Scientist: The target is an HMA domain-containing protein from Acidobacteriota: MKVANESTSEPRKNDNGFTTVTAPEIVCGGCASSITKAFADVEGVSAVEVDVQTKRVTVHHDQATSREKIVEVLDRAGYSAE

The starting antibody Fv is: VH: QVQLQESGPGLVKPSETLSLTCTVSGFSISNQLWHWVRQAPGKGLEWLGVIFSGGVTNYNTPFTSRLTISVDTSKNQFSLKLSSVTAADTAVYYCARSYQLAFDHWGQGTLVTVSS VL: EIVLTQSPDFQSVTPKEKVTITCRASQSISSHLHWYQQKPDQSPKLLIKHASLLESGIPSRFSGSGSGTDFTLTINSLEAEDAATYYCQQSYGYPATFGQGTKLEIK

Folding the sequences together gives this model.
Amino acid sequence: MKVANESTSEPRKNDNGFTTVTAPEIVCGGCASSITKAFADVEGVSAVEVDVQTKRVTVHHDQATSREKIVEVLDRAGYSAE
Amino acid sequence: QVQLQESGPGLVKPSETLSLTCTVSGFSISNQLWHWVRQAPGKGLEWLGVIFSGGVTNYNTPFTSRLTISVDTSKNQFSLKLSSVTAADTAVYYCARSYQLAFDHWGQGTLVTVSS
Amino acid sequence: EIVLTQSPDFQSVTPKEKVTITCRASQSISSHLHWYQQKPDQSPKLLIKHASLLESGIPSRFSGSGSGTDFTLTINSLEAEDAATYYCQQSYGYPATFGQGTKLEIK
């Protein structure tokens, strides 16, 4: 569910933001677990929130993590983003 | 189910550090997003910052040099320290949880007055 | 920073009337807008999330609509306990920001 990325970079900078995308294939809690796991190894991701009702994924990440990367991770997990 | 309670001194002298703790009950503090929001008397709501599980933070721009938010998972608590306070920092301070970026749980609020 | 402007600042209303409060964003925020009720000496309470989704436990007389820059909170049949200050909040980007508030009083 939660990804903890240990880094030796400078802490406490306002580098962290978020990206929210809609993934229509989200239908159940199993989808949420699969999506959370898909981001577990992604450098720069600090948290993932999945809302099954709205089919939205919110990824909390550093500024180096692009929307394109997030969409790529979702696509590889079987969840095309809109 | 989730309950949040702010605690700390209600009176702080100018130039000192305002220190508050939010105690979370009914739910684990881990894997959630925890916020501080304040409200000056008779005024609106002002977001101060967020802490993520694992200790990553984002602070509202005016506070980046004075604000520290931290978490103590063993006590199921997160805290706020605001240094170099002035009368402009007098407010009711709320802790809150967000889910899907909406603040769905709030503490009771605690008034902190900055006065000589 | 995304500025939210509410209208009106204040409204005195009669019970059972329909009340409409607006929130305008300084840029498009899609549907990333939330509404809160705050009664005197109480913490805010989430009413509506994501522009139009009613929070669990909130009476159905409350509804929300809008997308982009213009959002509306509606109370379809005002009750006396709805006297409060209402805030919108955007979650499109950091910093999170709130509207200045709309105070409703009962005539």

Where do they meet?

Colleague: Mostly on the target's strands, around F18, H60, E49, D51 and R56, and at loop residue N16. Antibody residues carry a VH or VL label, unlabelled ones belong to the target, and numbering is sequential along each chain. All structures and binding outcomes here are predictions, untested by experiment.

Scientist: What does VH L101H do?

Colleague: This CDR-H3 leucine rests against F18 and H60. Histidine is predicted to weaken binding greatly, and the candidate has no reliable pose. A polar ring probably suits those aromatic neighbours less well than leucine does.

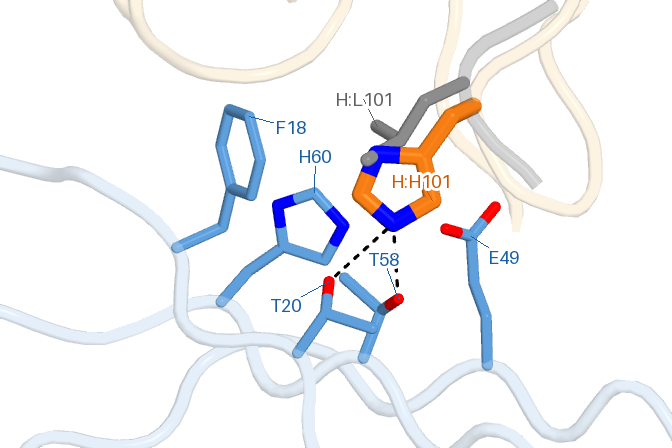
VH L101H, with the old side chain gray, the new one orange, and target F18, T20, E49, T58 and H60 blue. Here and below, any dashes link polar atoms that lie close in one sampled model; the text goes by what most predictions agree on, which may be fewer bonds.

Scientist: And next door, VH Q100F?

Colleague: The glutamine touches D51, and its backbone hydrogen-bonds to E49. Affinity is expected to stay about the same, so glutamine remains. Phenylalanine keeps the backbone bond and spreads over E49, V50, D51, R56, V57 and T58. Covering charged groups may cost as much as the added packing gains.

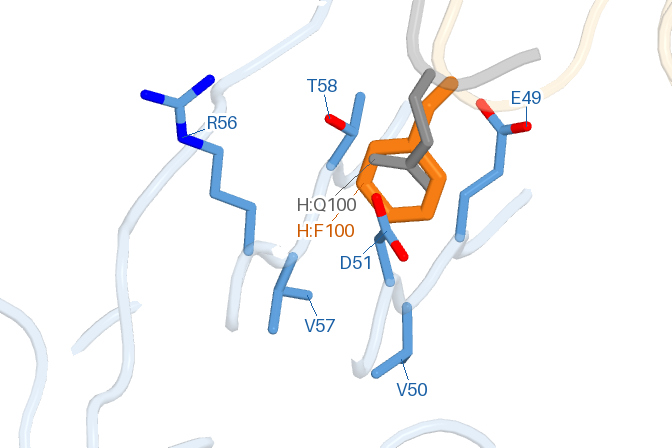
VH Q100F beside target E49, V50, D51, R56, V57 and T58.

Scientist: What about VH Y99F?

Colleague: This CDR-H3 tyrosine hydrogen-bonds to the backbone of V50. Removing its hydroxyl is expected to enhance affinity, and this candidate becomes the working design. The ring now lies against E49 and D51. Perhaps the hydrogen bond never repaid the cost of stripping water from the hydroxyl.

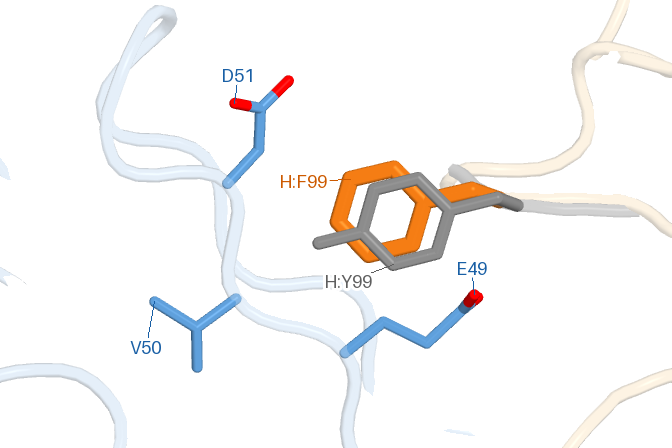
VH Y99F with target E49, V50 and D51.

Scientist: How does VL Y94K fare?

Colleague: The tyrosine, in CDR-L3, covers G17 and F18. With lysine, predicted binding weakens sharply, and no dependable pose emerges. A flexible, charged chain is probably a poor substitute for a flat ring on that patch.

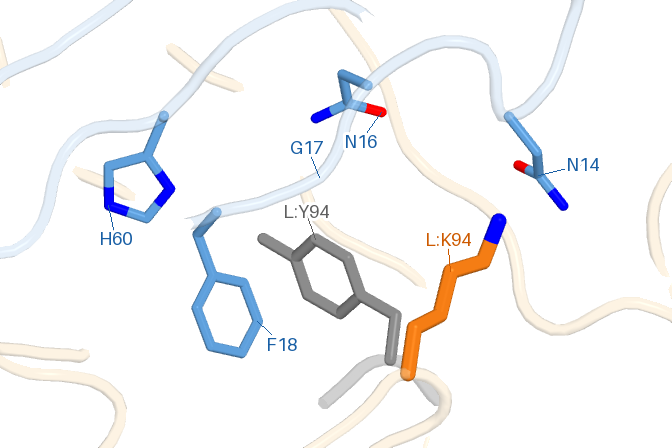
VL Y94K overlaid on the earlier design's pose, near target N16, G17 and F18.

Scientist: And VH F52L?

Colleague: This CDR-H2 phenylalanine contacts N16, A47 and H60. Leucine is predicted to strengthen binding and joins the working design. It stays against H60 and meets S46 in place of N16 and A47, suggesting that a smaller hydrophobic side chain settles more easily here.

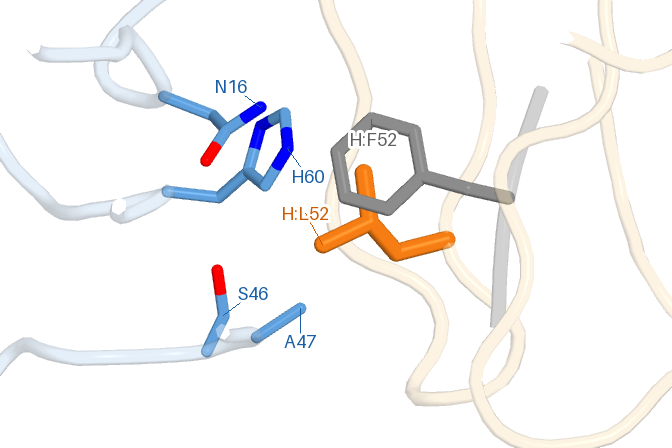
VH F52L among target N16, S46, A47 and H60.

Scientist: What happens with VH L101R?

Colleague: That again replaces the leucine on F18 and H60, and it is expected to reduce affinity greatly. The antibody cannot be placed with any certainty. Taken with histidine, arginine suggests that this spot prefers something compact and nonpolar.

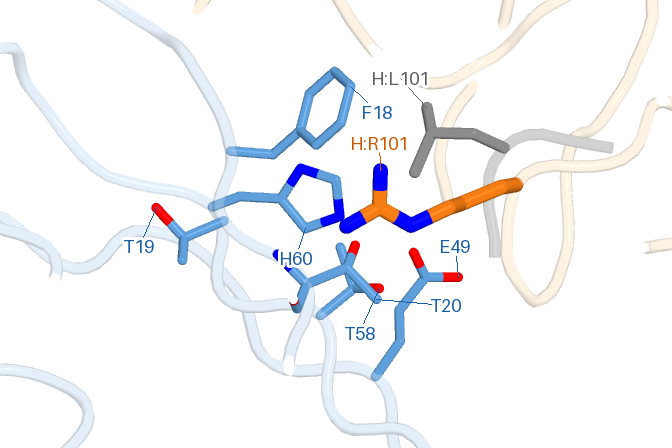
VH L101R superposed on the earlier design's pose, near target F18, T20, E49 and H60.

Scientist: And VH Q100K?

Colleague: In the working design, the glutamine hydrogen-bonds to T58 and the E49 backbone, while keeping its own backbone bond to E49 and its contact with D51. Lysine is predicted to weaken binding severely, leaving no trustworthy pose despite the nearby acids. Since phenylalanine is tolerated, the trouble may be a partly buried positive charge close to R56.

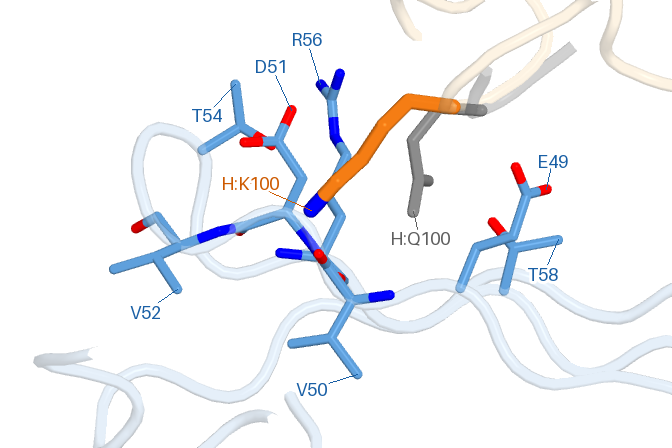
VH Q100K laid onto the earlier design's pose, with target E49, D51, R56 and T58.

Scientist: What about VL Y94I?

Colleague: Here isoleucine replaces the ring over G17 and F18. This mutation is expected to reduce affinity steeply, and the pose is unresolved. Hydrophobicity alone seems insufficient, so tyrosine's broad, flat shape may be what matters.

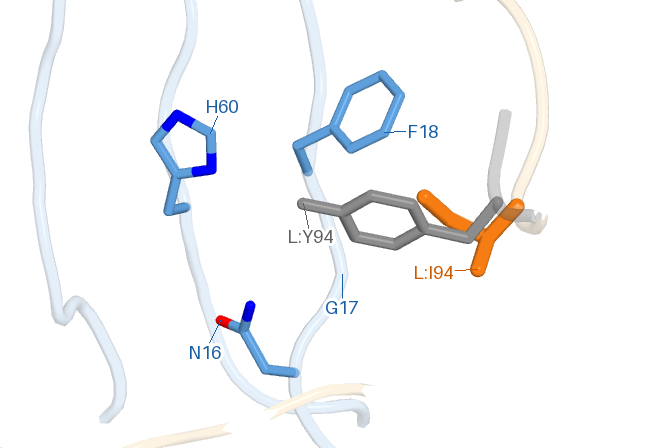
VL Y94I on the earlier design's pose, beside target N16, G17, F18 and H60.

Scientist: How does VH L33S compare?

Colleague: This CDR-H1 leucine leans on H60. Serine is predicted to weaken binding substantially. It only grazes E49 and H60, and a backbone hydrogen bond from framework residue VH T64 to K13 disappears. Serine is probably too short to fill the space, which may let the antibody shift.

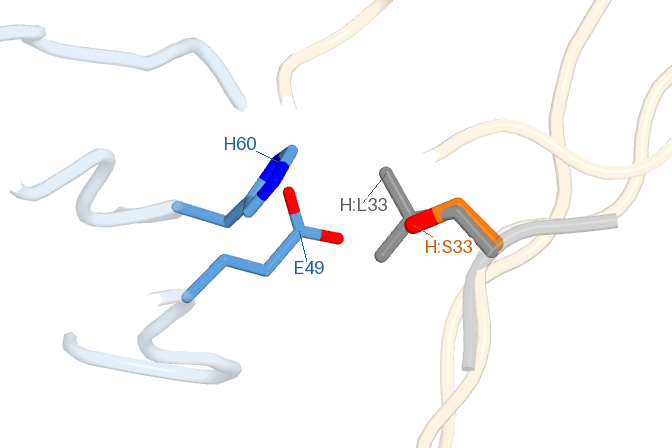
VH L33S with target E49 and H60.

Scientist: What about the pair VH S53F + VL S91M?

Colleague: VH S53, in CDR-H2, has no consistent target contact, and VL S91, in CDR-L3, just brushes F18. Together the mutations are expected to reduce affinity greatly, with no reliable pose. Either larger side chain might crowd the interface, but their effects cannot be separated.

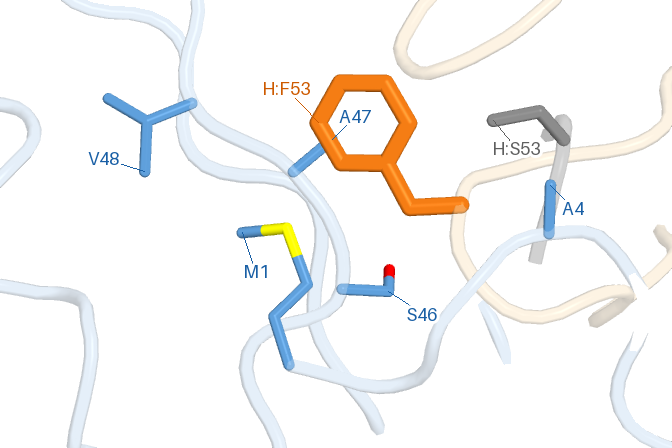
VH S53F overlaid on the earlier design's pose, near target M1, A4, S46, A47 and V48.

Scientist: And VH T57H?

Colleague: This CDR-H2 threonine makes only glancing contact with N14 and N16. Histidine is predicted to weaken binding sharply, and the pose becomes uncertain. Such faint contacts do not explain the loss, though threonine may support the loop's shape.

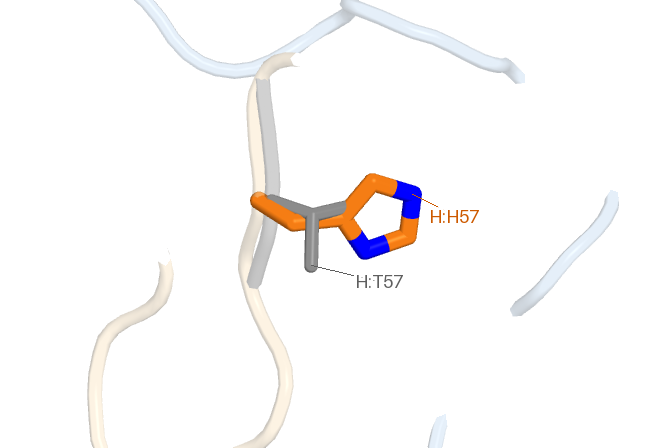
VH T57H on the earlier design's pose, with no target residue close enough to draw.

Scientist: What does VH L52I + VL Y92N do?

Colleague: VH L52 sits against S46 and H60, while VL Y92, in CDR-L3, skims F18. The pair is expected to enhance affinity, and both enter the working design. Each new residue keeps much the same contacts. Elsewhere, VH V56 gains packing on S46, while VL S31 and VL H50 lose hydrogen bonds to R56. The antibody may sit a little differently, but neither mutation can take the credit alone.

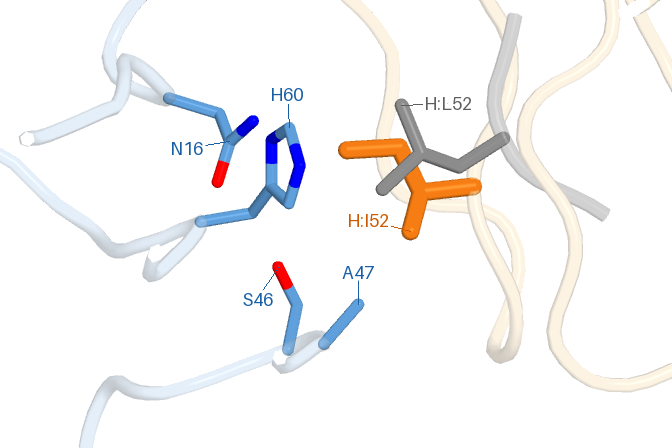
VH L52I with target N16, S46, A47 and H60.

Scientist: And VL G93Y?

Colleague: This CDR-L3 glycine hardly reaches F18. Predicted binding weakens greatly with tyrosine. The ring makes no more of F18, and VL H32 loses its contact with T20. The loop may need glycine's small size or backbone freedom.

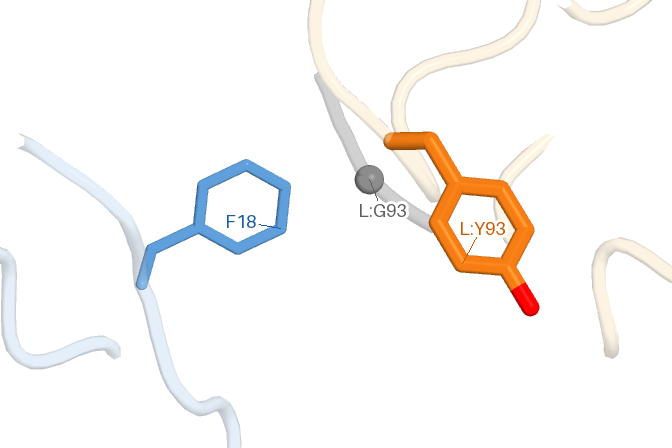
VL G93Y beside target F18.

Scientist: What about VH L33Y?

Colleague: The leucine now touches both E49 and H60. Tyrosine is expected to reduce affinity severely, and no convincing pose remains. Where serine seems too small, this ring is probably too bulky.

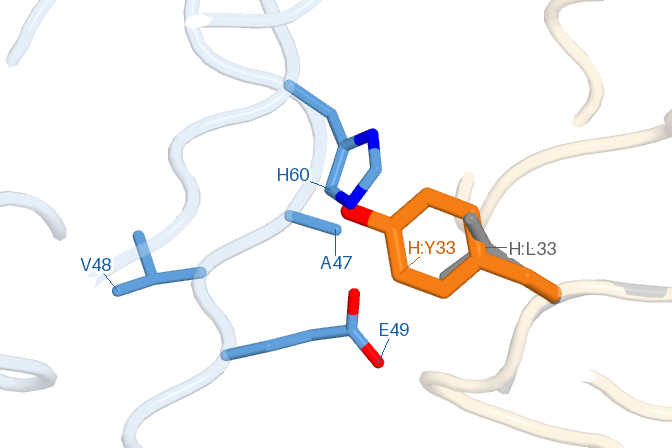
VH L33Y superposed on the earlier design's pose, near target A47, V48, E49 and H60.

Scientist: And VH L33M?

Colleague: Methionine replaces the same leucine on E49 and H60. It is predicted to weaken binding, though without the drastic loss of serine or tyrosine. It holds H60 but not E49, and VH I52 comes away from S46. Leucine's branched shape appears to matter along with its size.

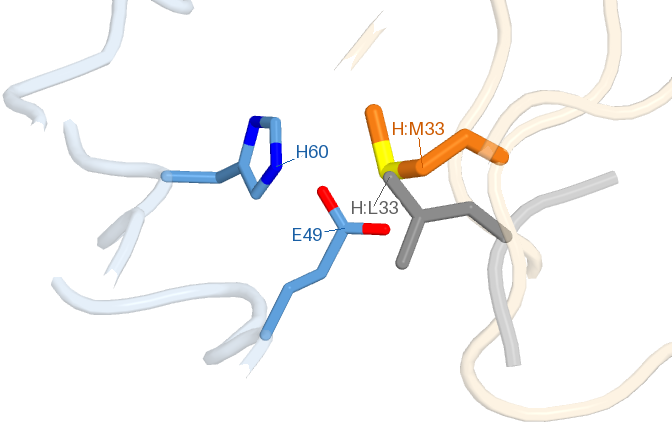
VH L33M next to target E49 and H60.

Scientist: How does VL S31D fare?

Colleague: In the working design, this CDR-L1 serine only brushes R56. Aspartate is predicted to strengthen binding and is carried forward. It forms a salt bridge with R56, which probably outweighs the lost packing of VL H32 on T20 and VL H50 on R56.

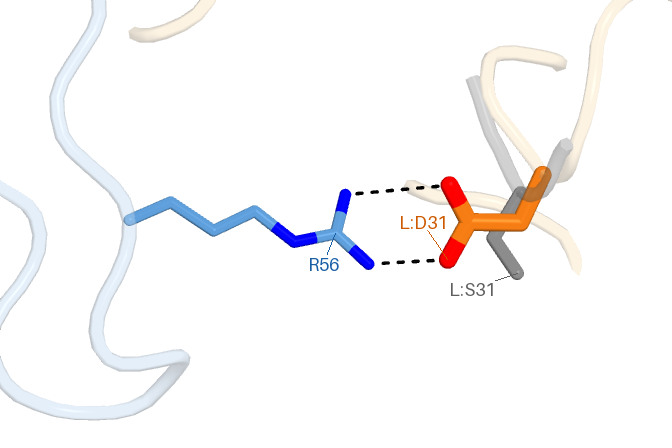
VL S31D with target R56.

Scientist: And VH S98N?

Colleague: This CDR-H3 serine lightly touches E49. Asparagine is expected to reduce affinity greatly. Its own contact stays marginal, but VH L101 trades H60 for T58, while VL H32 regains T20 and VL H50 hydrogen-bonds to R56. The larger residue may nudge CDR-H3 off H60, at a cost those gains cannot cover.

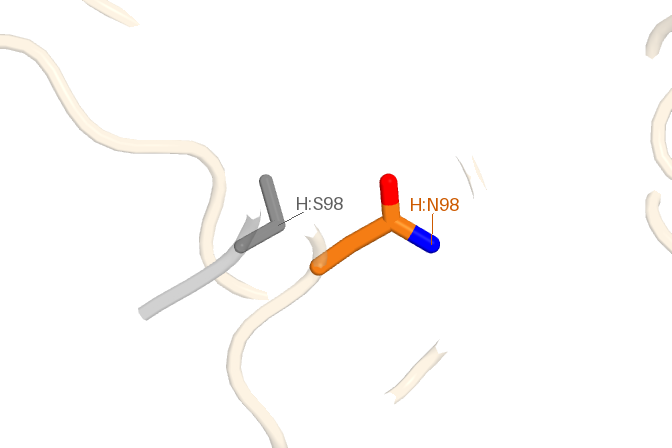
VH S98N, with no target residue near enough to draw.

Scientist: Which design comes out best overall?

Colleague: The one carrying VH F52I + VH Y99F + VL S31D + VL Y92N: VH: QVQLQESGPGLVKPSETLSLTCTVSGFSISNQLWHWVRQAPGKGLEWLGVIISGGVTNYNTPFTSRLTISVDTSKNQFSLKLSSVTAADTAVYYCARSFQLAFDHWGQGTLVTVSS VL: EIVLTQSPDFQSVTPKEKVTITCRASQSISDHLHWYQQKPDQSPKLLIKHASLLESGIPSRFSGSGSGTDFTLTINSLEAEDAATYYCQQSNGYPATFGQGTKLEIK

Its interface is modelled with confidence, and together these mutations are expected to enhance affinity greatly over the start.

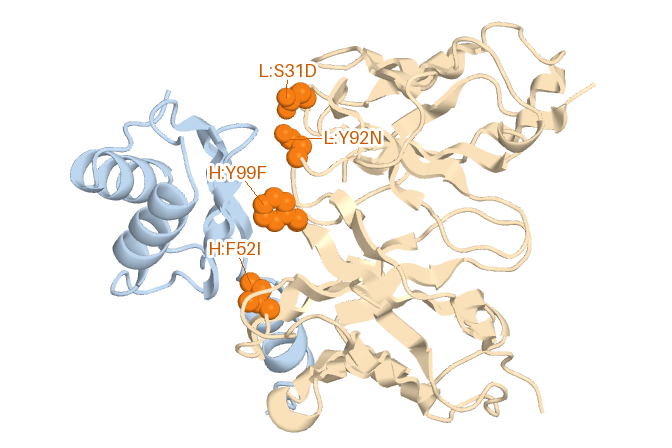
The whole final complex, with the target pale blue, the antibody pale orange, and side chains that differ from the start as orange spheres.

Scientist: So what does this target want from a binder?

Colleague: The predictions favor closely fitted hydrophobic side chains around F18 and H60: leucine at VH 33 and VH 101, isoleucine or leucine at VH 52, and tyrosine at VL 94. Along E49 and D51 they favor phenylalanine at VH 99 and an uncharged glutamine or phenylalanine at VH 100, while R56 is well met by aspartate at VL 31. At the edge, VH N58, VH Y59 and VH T64 hydrogen-bond to N16, N14 and K13 respectively.

They disfavor positive charge at VH 100, VH 101 and VL 94, and any of the tested departures from leucine at VH 33. They also argue against enlarging VH T57, VH S98 or VL G93, which scarcely meet the target but may hold the contacting loops in place.